# Mutational analysis of a minibinder against a Cytophagales lipocalin-like protein

A glutamate that pairs with both a lysine and an arginine of the binder marks the site on the target, a lipocalin-like domain-containing protein from Cytophagales. The surrounding strands and loops present tyrosines, threonines and aliphatic side chains to a helical minibinder of 92 residues. All structures and effects on binding described here are computed predictions, not laboratory measurements.

Target sequence: MKRHFVALLALTLLSVACKKGEATVIDPTVETPGNVPSNPSTPSTGKTPAELVGKWSYGLFSPTNFWDYTGTYAGNAYEQALVFDIHEDGTYEEYVINSTTAYNCRTEAYTYFKGRIIVDASKHSFVITPSSGKYRGFYSCAPKSNIDRAAKSNELIQEQMNYQVENGKVAIKLSDAENPQGVRLKAITW

Starting binder: MSDEEFFELTDLLKEGYPVGVEIPKKQRKKLLEKVKKSPELKKEVLEILSPEEIKKILEMAKKNPKKMARQLVMNPKIRKAIKVVLKEVKKN

Predicted complex (target, then binder):
């Protein structure tokens, strides 16, 4: 019983430690609120610019269909989707769907990751650092090859992307070194 | 580009999923035989993706399956290559 309460307190202390990190001793005189550093040393709140906060999709997407799919084809399966769900608190979720049909066999791949997003608005770029992920694969002609596994730690790879926000937040364009032209993701709700 | 690399690429593009998957040997054998007898497919793919790009795609699929899954959707050259591969597969 005491272990579960200690775990909850540790989580609370982590939040308090973020605030108390402001109070760590570097110089007893330096906790002035008026300090204007050219190189900020304090942890940022991790806030995401409002222009980037939202649910962004290339392709059709339903989170219910994404999570509840069990390999039984229901007619309106998605072919391809790329979704970024970007949160104000500096976290993100990414959903990828790739589905193909070959030799009368359907292959469906579902990729999910979540983690932190750090935005450099001056460069119109962000860095995503995944903390966990999941791969699900469904093969209609070889269901023994179906996969449902967590991402390994060596698969939680940090990446940088560039973004452009369309006027009125109707869409964003995401690009990277492999695809500098980018792809347009429309604002969606679910 | 070696025949082995070409088979790996067509398998990745057809499956749409870069993590290791056991596929029935008979179905894989049919694909490999089709690809070996289709120099036109190899030519068409090489018109879209350079040998250097193919090697980077195969390396990405091994080292960063998350990024590879995203690139299968967002990269227009890769999407075009997928369509070419799938068109050839569907002829059978």
């Amino acid at each position: 019983m005491k272990r579960h309460f200690v775990a909850l307190l540790a989580l609370t202390l982590l939040s308090v430690a973020c605030k108390k990190g402001e109070a760590t001793v570097i110089d007893p005189t330096v906790e002035t609120p008026g300090n204007v550093p050219s190189n900020p040393s304090t942890p940022s709140t991790g806030k995401t610019p409002a222009e980037l906060v939202g649910k962004w999709s290339y392709g059709l997407f339903s989170p219910t269909n994404f999570w509840d799919y069990t390999g039984t084809y229901a007619g309106n399966a998605y072919e391809q989707a790329l979704v970024f769900d970007i949160h104000e608190d500096g976290t993100y979720e990414e959903y990828v769907i790739n589905s193909t049909t070959a030799y009368n066999c359907r292959t469906e791949a579902y990729t999910y990751f979540k983690g932190r997003i750090i935005v450099d608005a001056s460069k119109h770029s962000f860095v995503i650092t995944p903390s966990s992920g999941k791969y699900r694969g469904f093969y209609s002609c070889a269901p023994k090859s179906n996969i449902d596994r967590a991402a390994k730690s060596n698969e939680l790879i940090q990446e940088q992307m560039n973004y452009q926000v369309e006027n009125g937040k109707v869409a964003i364009k995401l690009s990277d070194a492999e695809n500098p032209q980018g792809v347009r993701l429309k604002a969606i709700t679910w | 580009m070696s025949d082995e690399e070409f088979f790996e690429l067509t398998d990745l593009l057809k499956e749409g999923y870069p993590v290791g998957v056991e596929i029935p040997k008979k179905q894989r054998k049919k694909l490999l035989e089709k690809v070996k007898k289709s120099p036109e497919l190899k030519k068409e793919v090489l018109e879209i993706l350079s040998p250097e790009e193919i090697k980077k795609i195969l390396e990405m699929a091994k080292k960063n399956p998350k990024k590879m899954a995203r690139q299968l959707v967002m990269n227009p050259k890769i999407r075009k290559a997928i369509k070419v591969v799938l068109k050839e597969v569907k002829k059978n």

The glutamate is target E159, and its salt-bridge partners are K66 and R70 in binder helix 5. All mutations are in the binder. Each variant is compared with the parent sequence, the best design so far, and its mutations are carried forward only where stated.

(1) Y17M replaces a loop tyrosine that rests against target A109. Relative to the parent sequence, it strengthens the predicted association and is carried forward. M17 keeps the A109 contact and also reaches target G137 and I147. A flexible side chain may settle more easily onto this small nonpolar patch, although contacts also change elsewhere.

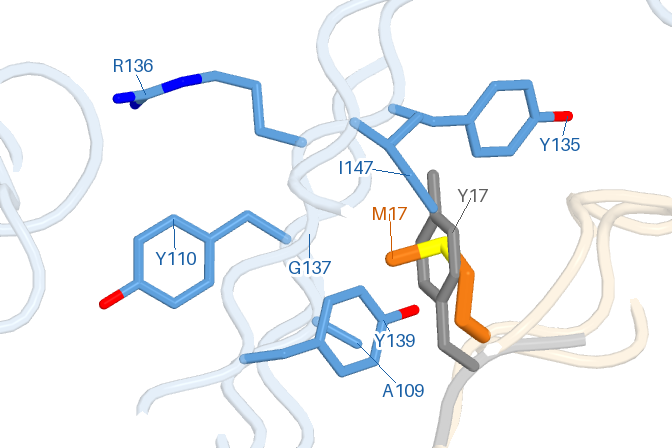
Y17M near target A109, G137 and I147, with the old side chain in gray, the new one in orange and target residues in blue. In every panel, a dashed line is a polar contact in that particular model; the text counts only contacts that most of the models share.

(2) N64D+R79V alters a loop asparagine lying against target I157 and a helix 6 arginine touching target Q80. The mutant should bind about as well as the parent sequence. D64 retains I157 but brings a like charge near target E159, while V79 only grazes target Y78 and Q80. Neither original side chain appears essential.

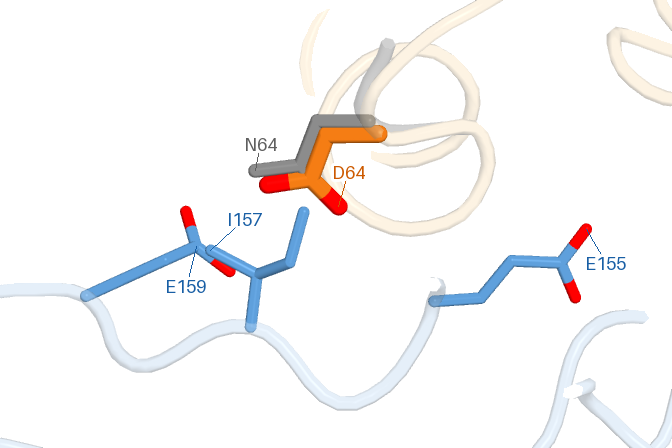
N64D beside target E155, I157 and E159.

(3) P24G+V73S changes a loop proline contacting target Y139, A142 and S145, and a helix 5 valine seated among target Y58, Q80, A81 and L82. The predicted effect on binding is negative. G24 scarcely reaches A142, and S73 trades its packing for a hydrogen bond to the A81 backbone. Lost nonpolar contact at either position, or a looser loop, could be responsible.

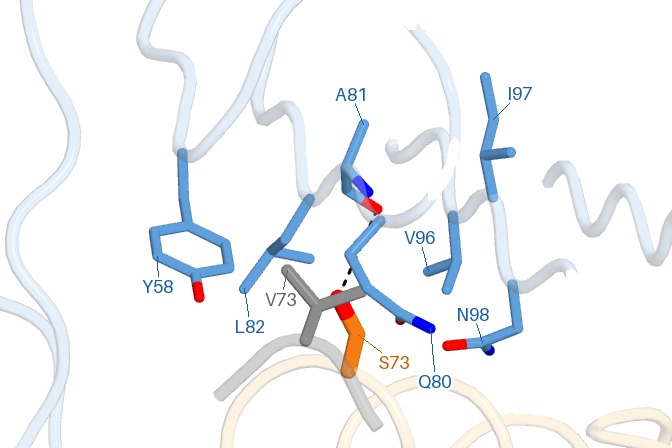
V73S among target Y58, Q80, A81 and L82.

(4) L13K+E15W falls in helix 1, where the leucine brushes target T100 and the glutamate hydrogen-bonds to target T107. The pair weakens the modelled association relative to the parent sequence. The binder shifts: K13 skims target S145, W15 finds no stable partner, and binder K14 loses its hydrogen bonds to T100. Exchanging a polar contact for a bulky ring may unseat the helix, though L13K could also contribute.

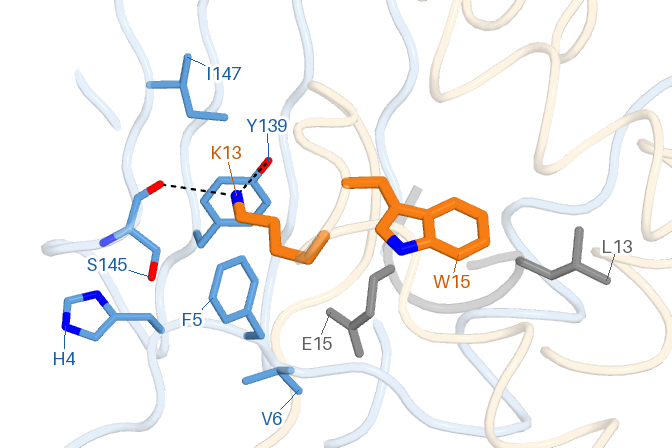
L13K+E15W near target Y139, S145 and I147, with the old binder overlaid on the new pose.

(5) V19I+Q27F involves a loop valine touching target Y135 and R149 and a helix 2 glutamine against target Y103 and C141. The mutant is expected to bind much as the parent sequence does. I19 meets target Y135 and I147, and F27 moves to target C105, so both seem to exchange one contact for another of similar value.

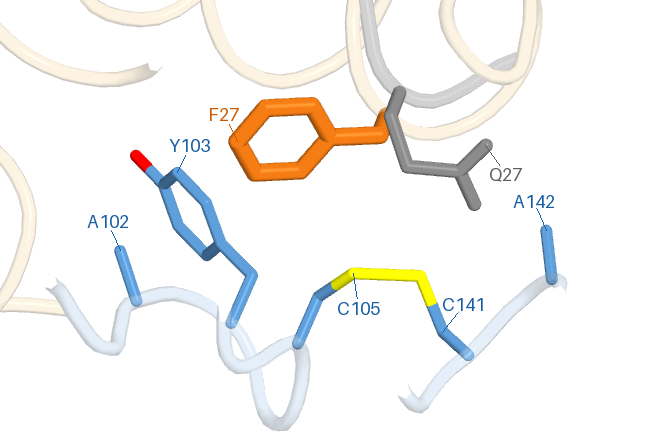
Q27F near target Y103, C105 and C141.

(6) R79M+I82Y changes helix 6 residues that contact target Q80 and Y78, respectively. The computed effect on binding is negative. M79 stays against Q80, whereas Y82 leaves Y78 for target T100. Because position 79 tolerates valine in variant 2, the larger ring at 82 is the likelier cause, but it is not tested alone.

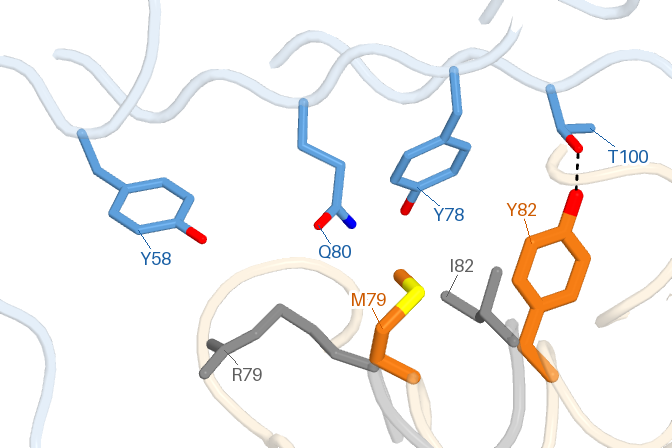
R79M+I82Y with target Y58, Y78, Q80 and T100.

(7) K14V+E15N replaces a helix 1 lysine that hydrogen-bonds to target T100 and touches target A102, along with the glutamate bonded to target T107. The pair strengthens the predicted association and becomes part of the parent sequence. V14 keeps only the backbone hydrogen bond to T100, while N15 lies against target Y139 and hydrogen-bonds to it. A short, neutral amide plausibly suits this tyrosine, although the gain cannot be assigned to either mutation.

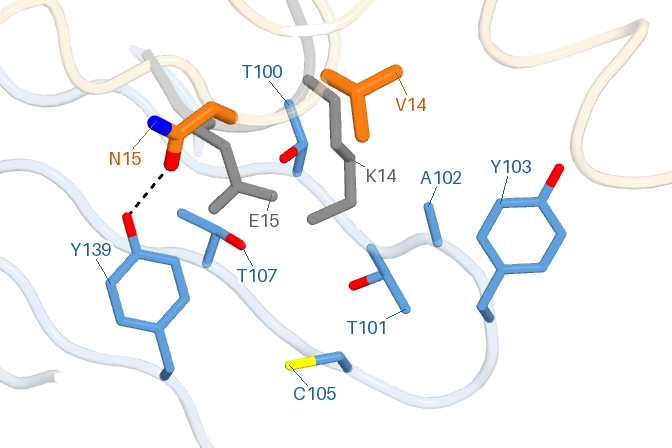
K14V+E15N near target T100, A102, T107 and Y139.

(8) M17S+V19N puts polar residues in the loop, where the methionine contacts target A109, G137 and I147 and the valine contacts target Y135. Predicted binding roughly matches that of the parent sequence. N19 remains against Y135, but S17 makes only glancing contact with target Y139. The contacts do not explain why losing the methionine costs so little.

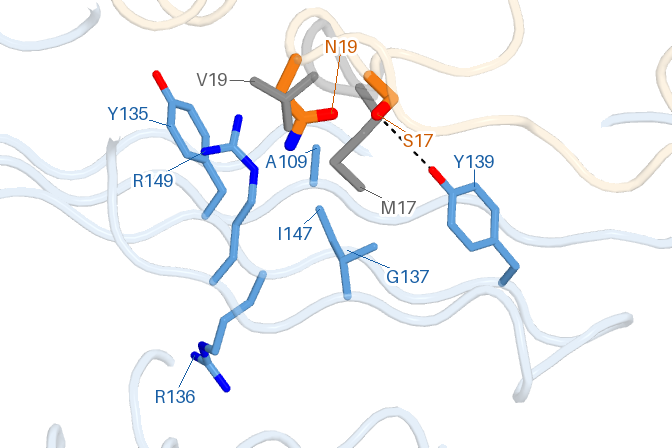
M17S+V19N beside target A109, Y135, Y139 and I147.

(9) M17Y+M74F restores the loop tyrosine in place of that same methionine and replaces a helix 5 methionine nestled among target L82, M161, S175, N179 and V183. The modelled effect on binding is neutral. Y17 touches target A109, Y135, R136 and I147. F74 adds target L174 and D176 but loses a backbone hydrogen bond to N179. The pocket appears to accept a ring, though the two mutations may offset each other.

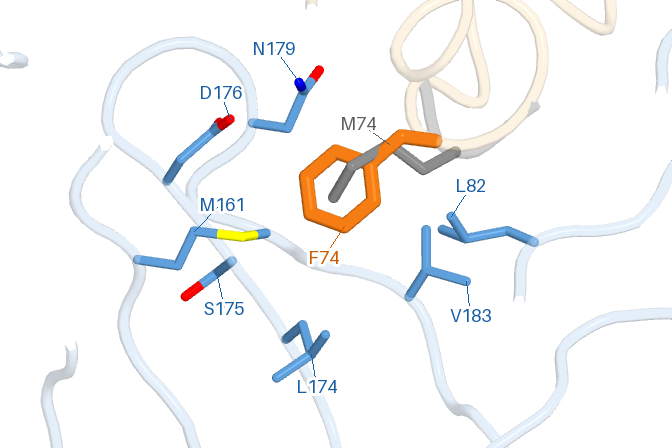
M74F among target L82, M161, L174, N179 and V183.

(10) A69L+N75D alters a helix 5 alanine, which touches target T111 and bonds through its backbone to target N98, and a loop asparagine hydrogen-bonded to the backbone of target E178. The predicted association is essentially unaltered. L69 keeps the alanine's contacts and adds target Y135, while D75 loses the hydrogen bond and only brushes target N179. Position 69 seems to have room for a larger residue.

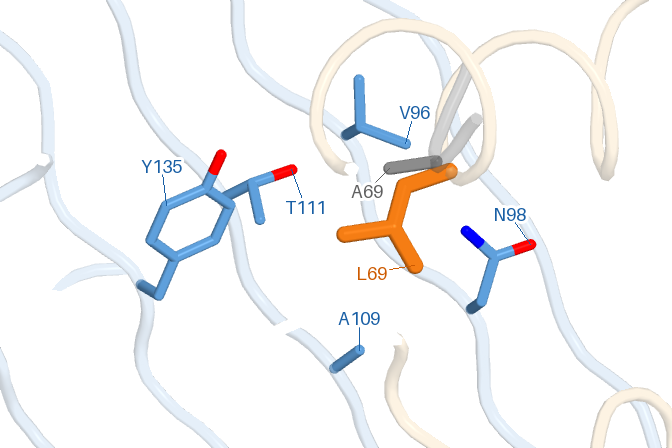
A69L near target N98, T111 and Y135.

(11) A69S+R79G changes the same alanine beside target T111 and removes the arginine, which in the current parent hydrogen-bonds to target Y58. The mutant is expected to bind about as avidly as the parent sequence. S69 gains a hydrogen bond to T111 and contact with target V96, and G79 hardly meets the target. Either the arginine contributes little or the serine compensates.

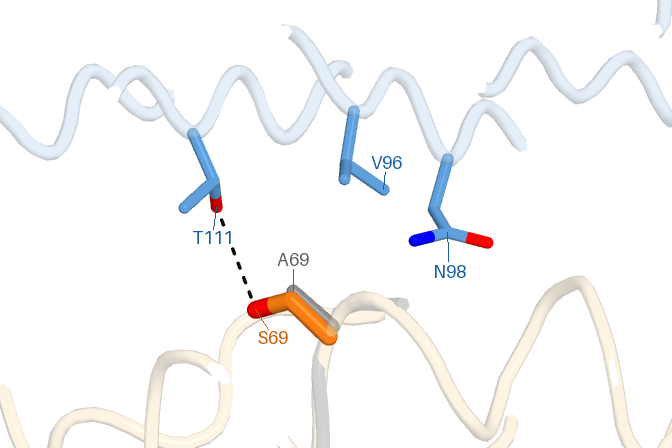
A69S with target V96, N98 and T111.

(12) K67I replaces a helix 5 lysine that lies along target E159 and forms a salt bridge with target E178. The predicted effect on binding is neutral. I67 keeps the E159 contact without the salt bridge, and binder Q71 gains a hydrogen bond to target N179. The ion pair may be worth little, as is common where water competes for charged groups.

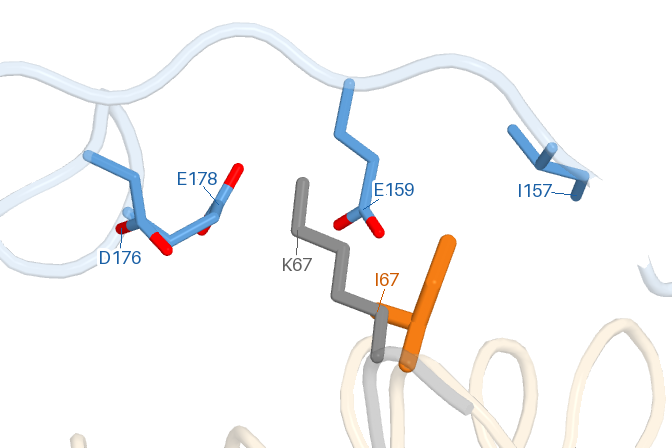
K67I beside target E159, D176 and E178.

(13) K34F+K66D replaces two lysines. The first, in helix 2, grazes target Y103, while the second, in helix 5, contacts target F113 and P130, bonds to the target I157 backbone and pairs with E159. The computed association stays about level with that of the parent sequence. F34 remains peripheral, and D66 keeps F113 but sits near the like charges of target E94 and E159. New contacts between binder N15 and target T107 may compensate, but the tolerance is not clearly explained.

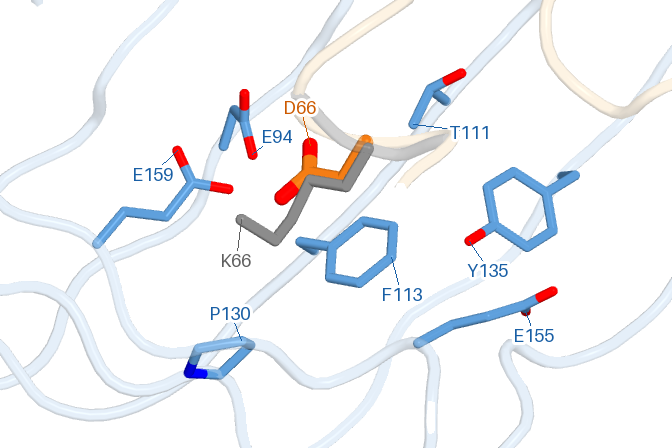
K66D near target E94, F113, P130 and E159.

(14) K63T shortens a helix 4 residue in marginal contact with target I157. The mutant should bind much like the parent sequence, according to the prediction. T63 only skirts target N154 and I157, which suggests that this position is too peripheral to matter much.

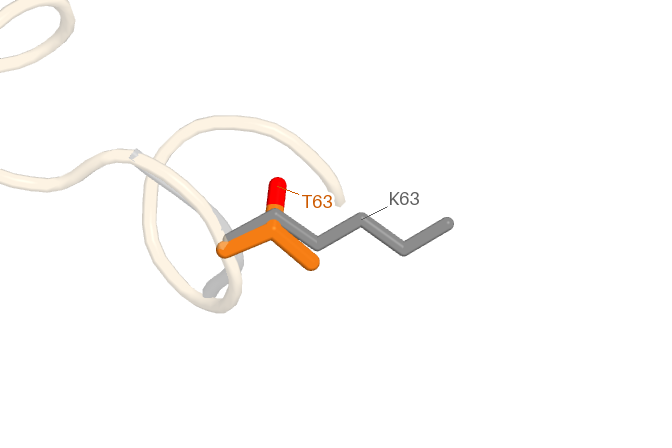
K63T, with no target residue close enough to be drawn.

(15) K67R keeps a positive charge where the lysine meets target E159 and E178. The modelled effect on binding is neutral. R67 forms salt bridges with both target D176 and E178, while binder M74 loses its backbone hydrogen bond to target N179. Together with K67I, this suggests that charge pairing here has little net influence.

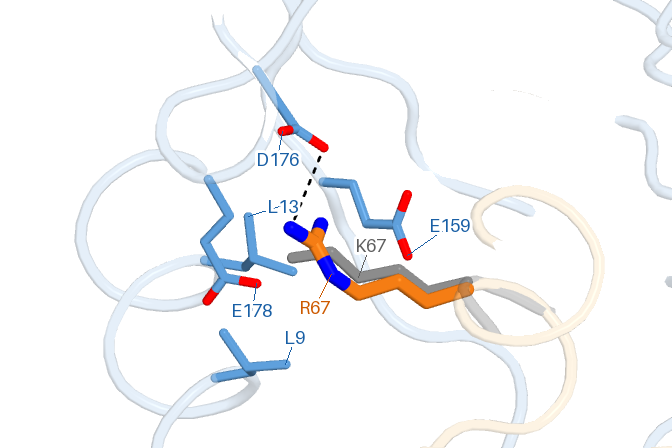
K67R with target E159, D176 and E178.

(16) K30N+K66Y changes a helix 2 lysine resting on target Y103 and the helix 5 lysine paired with target E159. The mutations leave the predicted association about the same. N30 retains Y103. Y66 keeps target F113 and P130 and hydrogen-bonds to target Y92, E94 and, through its backbone, Y135. These bonds may substitute for the lost salt bridge.

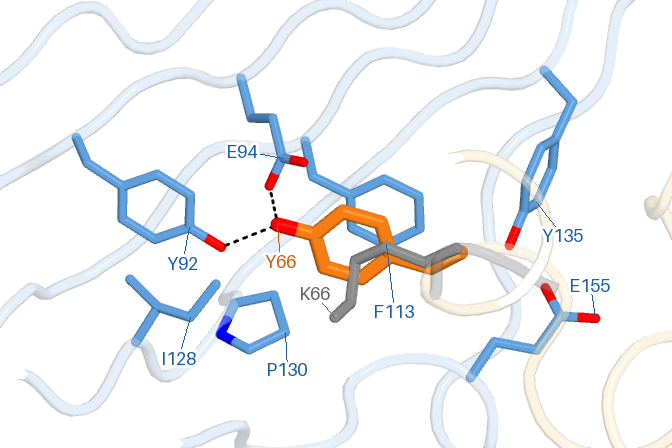
K66Y among target Y92, E94, F113, P130 and Y135.

(17) N64W+L72Q replaces the loop asparagine beside target I157 and a helix 5 leucine against target N98. The mutant is predicted to bind far less avidly than the parent sequence. It adopts a different pose, with Q72 scarcely reaching N98 and W64 among target Y58, Q80, A81, L82, V96 and V183, largely where binder V73 and M74 normally sit. The tryptophan may compete for this surface, or losing the leucine may destabilize the original arrangement.

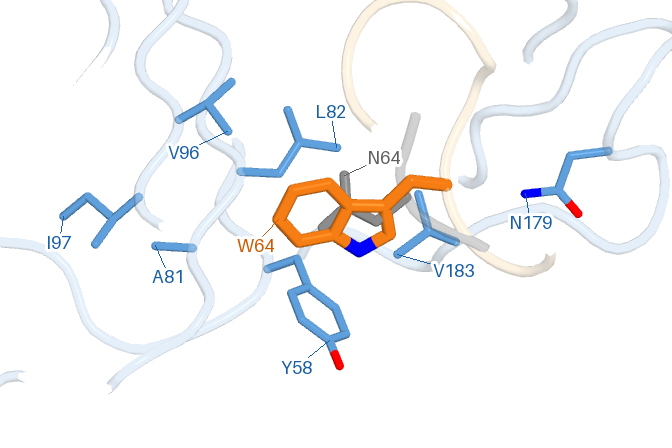
N64W near target Y58, L82, V96 and V183, with the old binder overlaid on the new pose.

(18) I23F+P76H changes a loop isoleucine and a helix 6 proline that only brush target Y139 and N179, respectively. The predicted effect on binding is positive, and both mutations are kept. F23 lies against target A102, C105 and T107, while H76 contacts target Q181 and hydrogen-bonds to the backbone of target G182. Filling underused space at the two flanks probably helps, although the contributions are not separated.

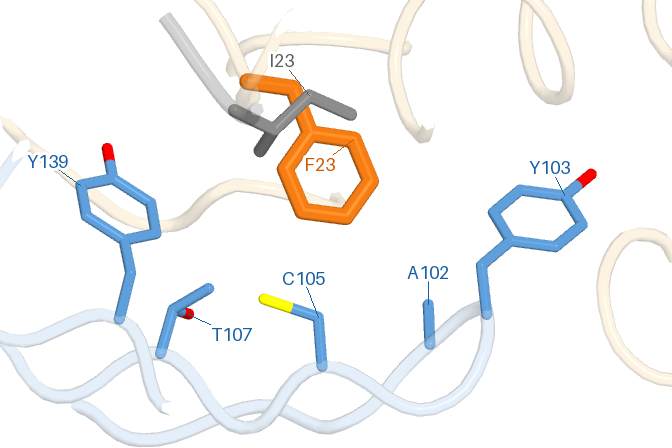
I23F beside target A102, C105, T107 and Y139.

The best design is variant 18, which carries K14V+E15N+Y17M+I23F+P76H. It is predicted to bind far better than the starting binder, and its interface is modelled with confidence.

Final binder: MSDEEFFELTDLLVNGMPVGVEFPKKQRKKLLEKVKKSPELKKEVLEILSPEEIKKILEMAKKNPKKMARQLVMNHKIRKAIKVVLKEVKKN

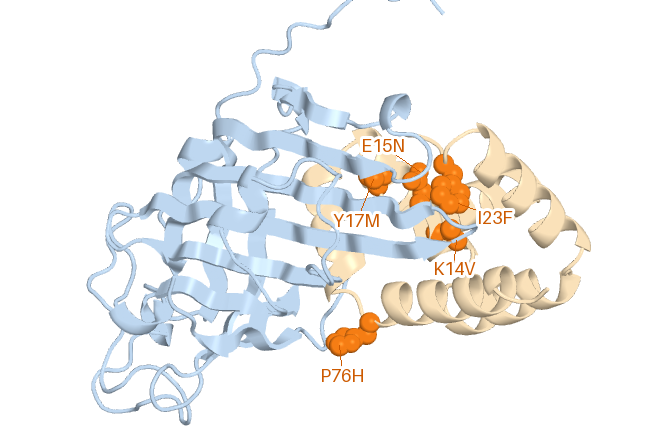
The final complex, with the target in pale blue, the binder in pale orange and side chains that differ from the start as orange spheres.

## What the predictions favor

Binder helix 5 forms the core of the modelled interface. The predictions favor a compact nonpolar residue at 73, facing target Y58, Q80 and V96, and a larger one at 74, methionine or possibly phenylalanine, against target L82, M161 and V183. Binder R70 pairs with target E94 and E159, and binder Q71 bonds to target D176, but neither is varied. Positive charge at binder positions 66, 67 and 79 appears dispensable, and position 69 accepts alanine, serine or leucine.

On one flank, the favored binder combines V14, whose backbone bonds to target T100, with a small amide at 15 for target Y139, an aromatic ring at 23 against target A102, C105 and T107, and proline at 24. Methionine at 17 outperforms tyrosine as a single change, but paired mutations suggest that it is not required. On the other flank, histidine at 76 engages target Q181 and G182.

The predictions disfavor P24G+V73S, which strips away nonpolar packing, and the pairs that place large aromatic residues at binder positions 15, 82 and especially 64. Each of these rings arrives with a second mutation, so the caution applies to the combinations.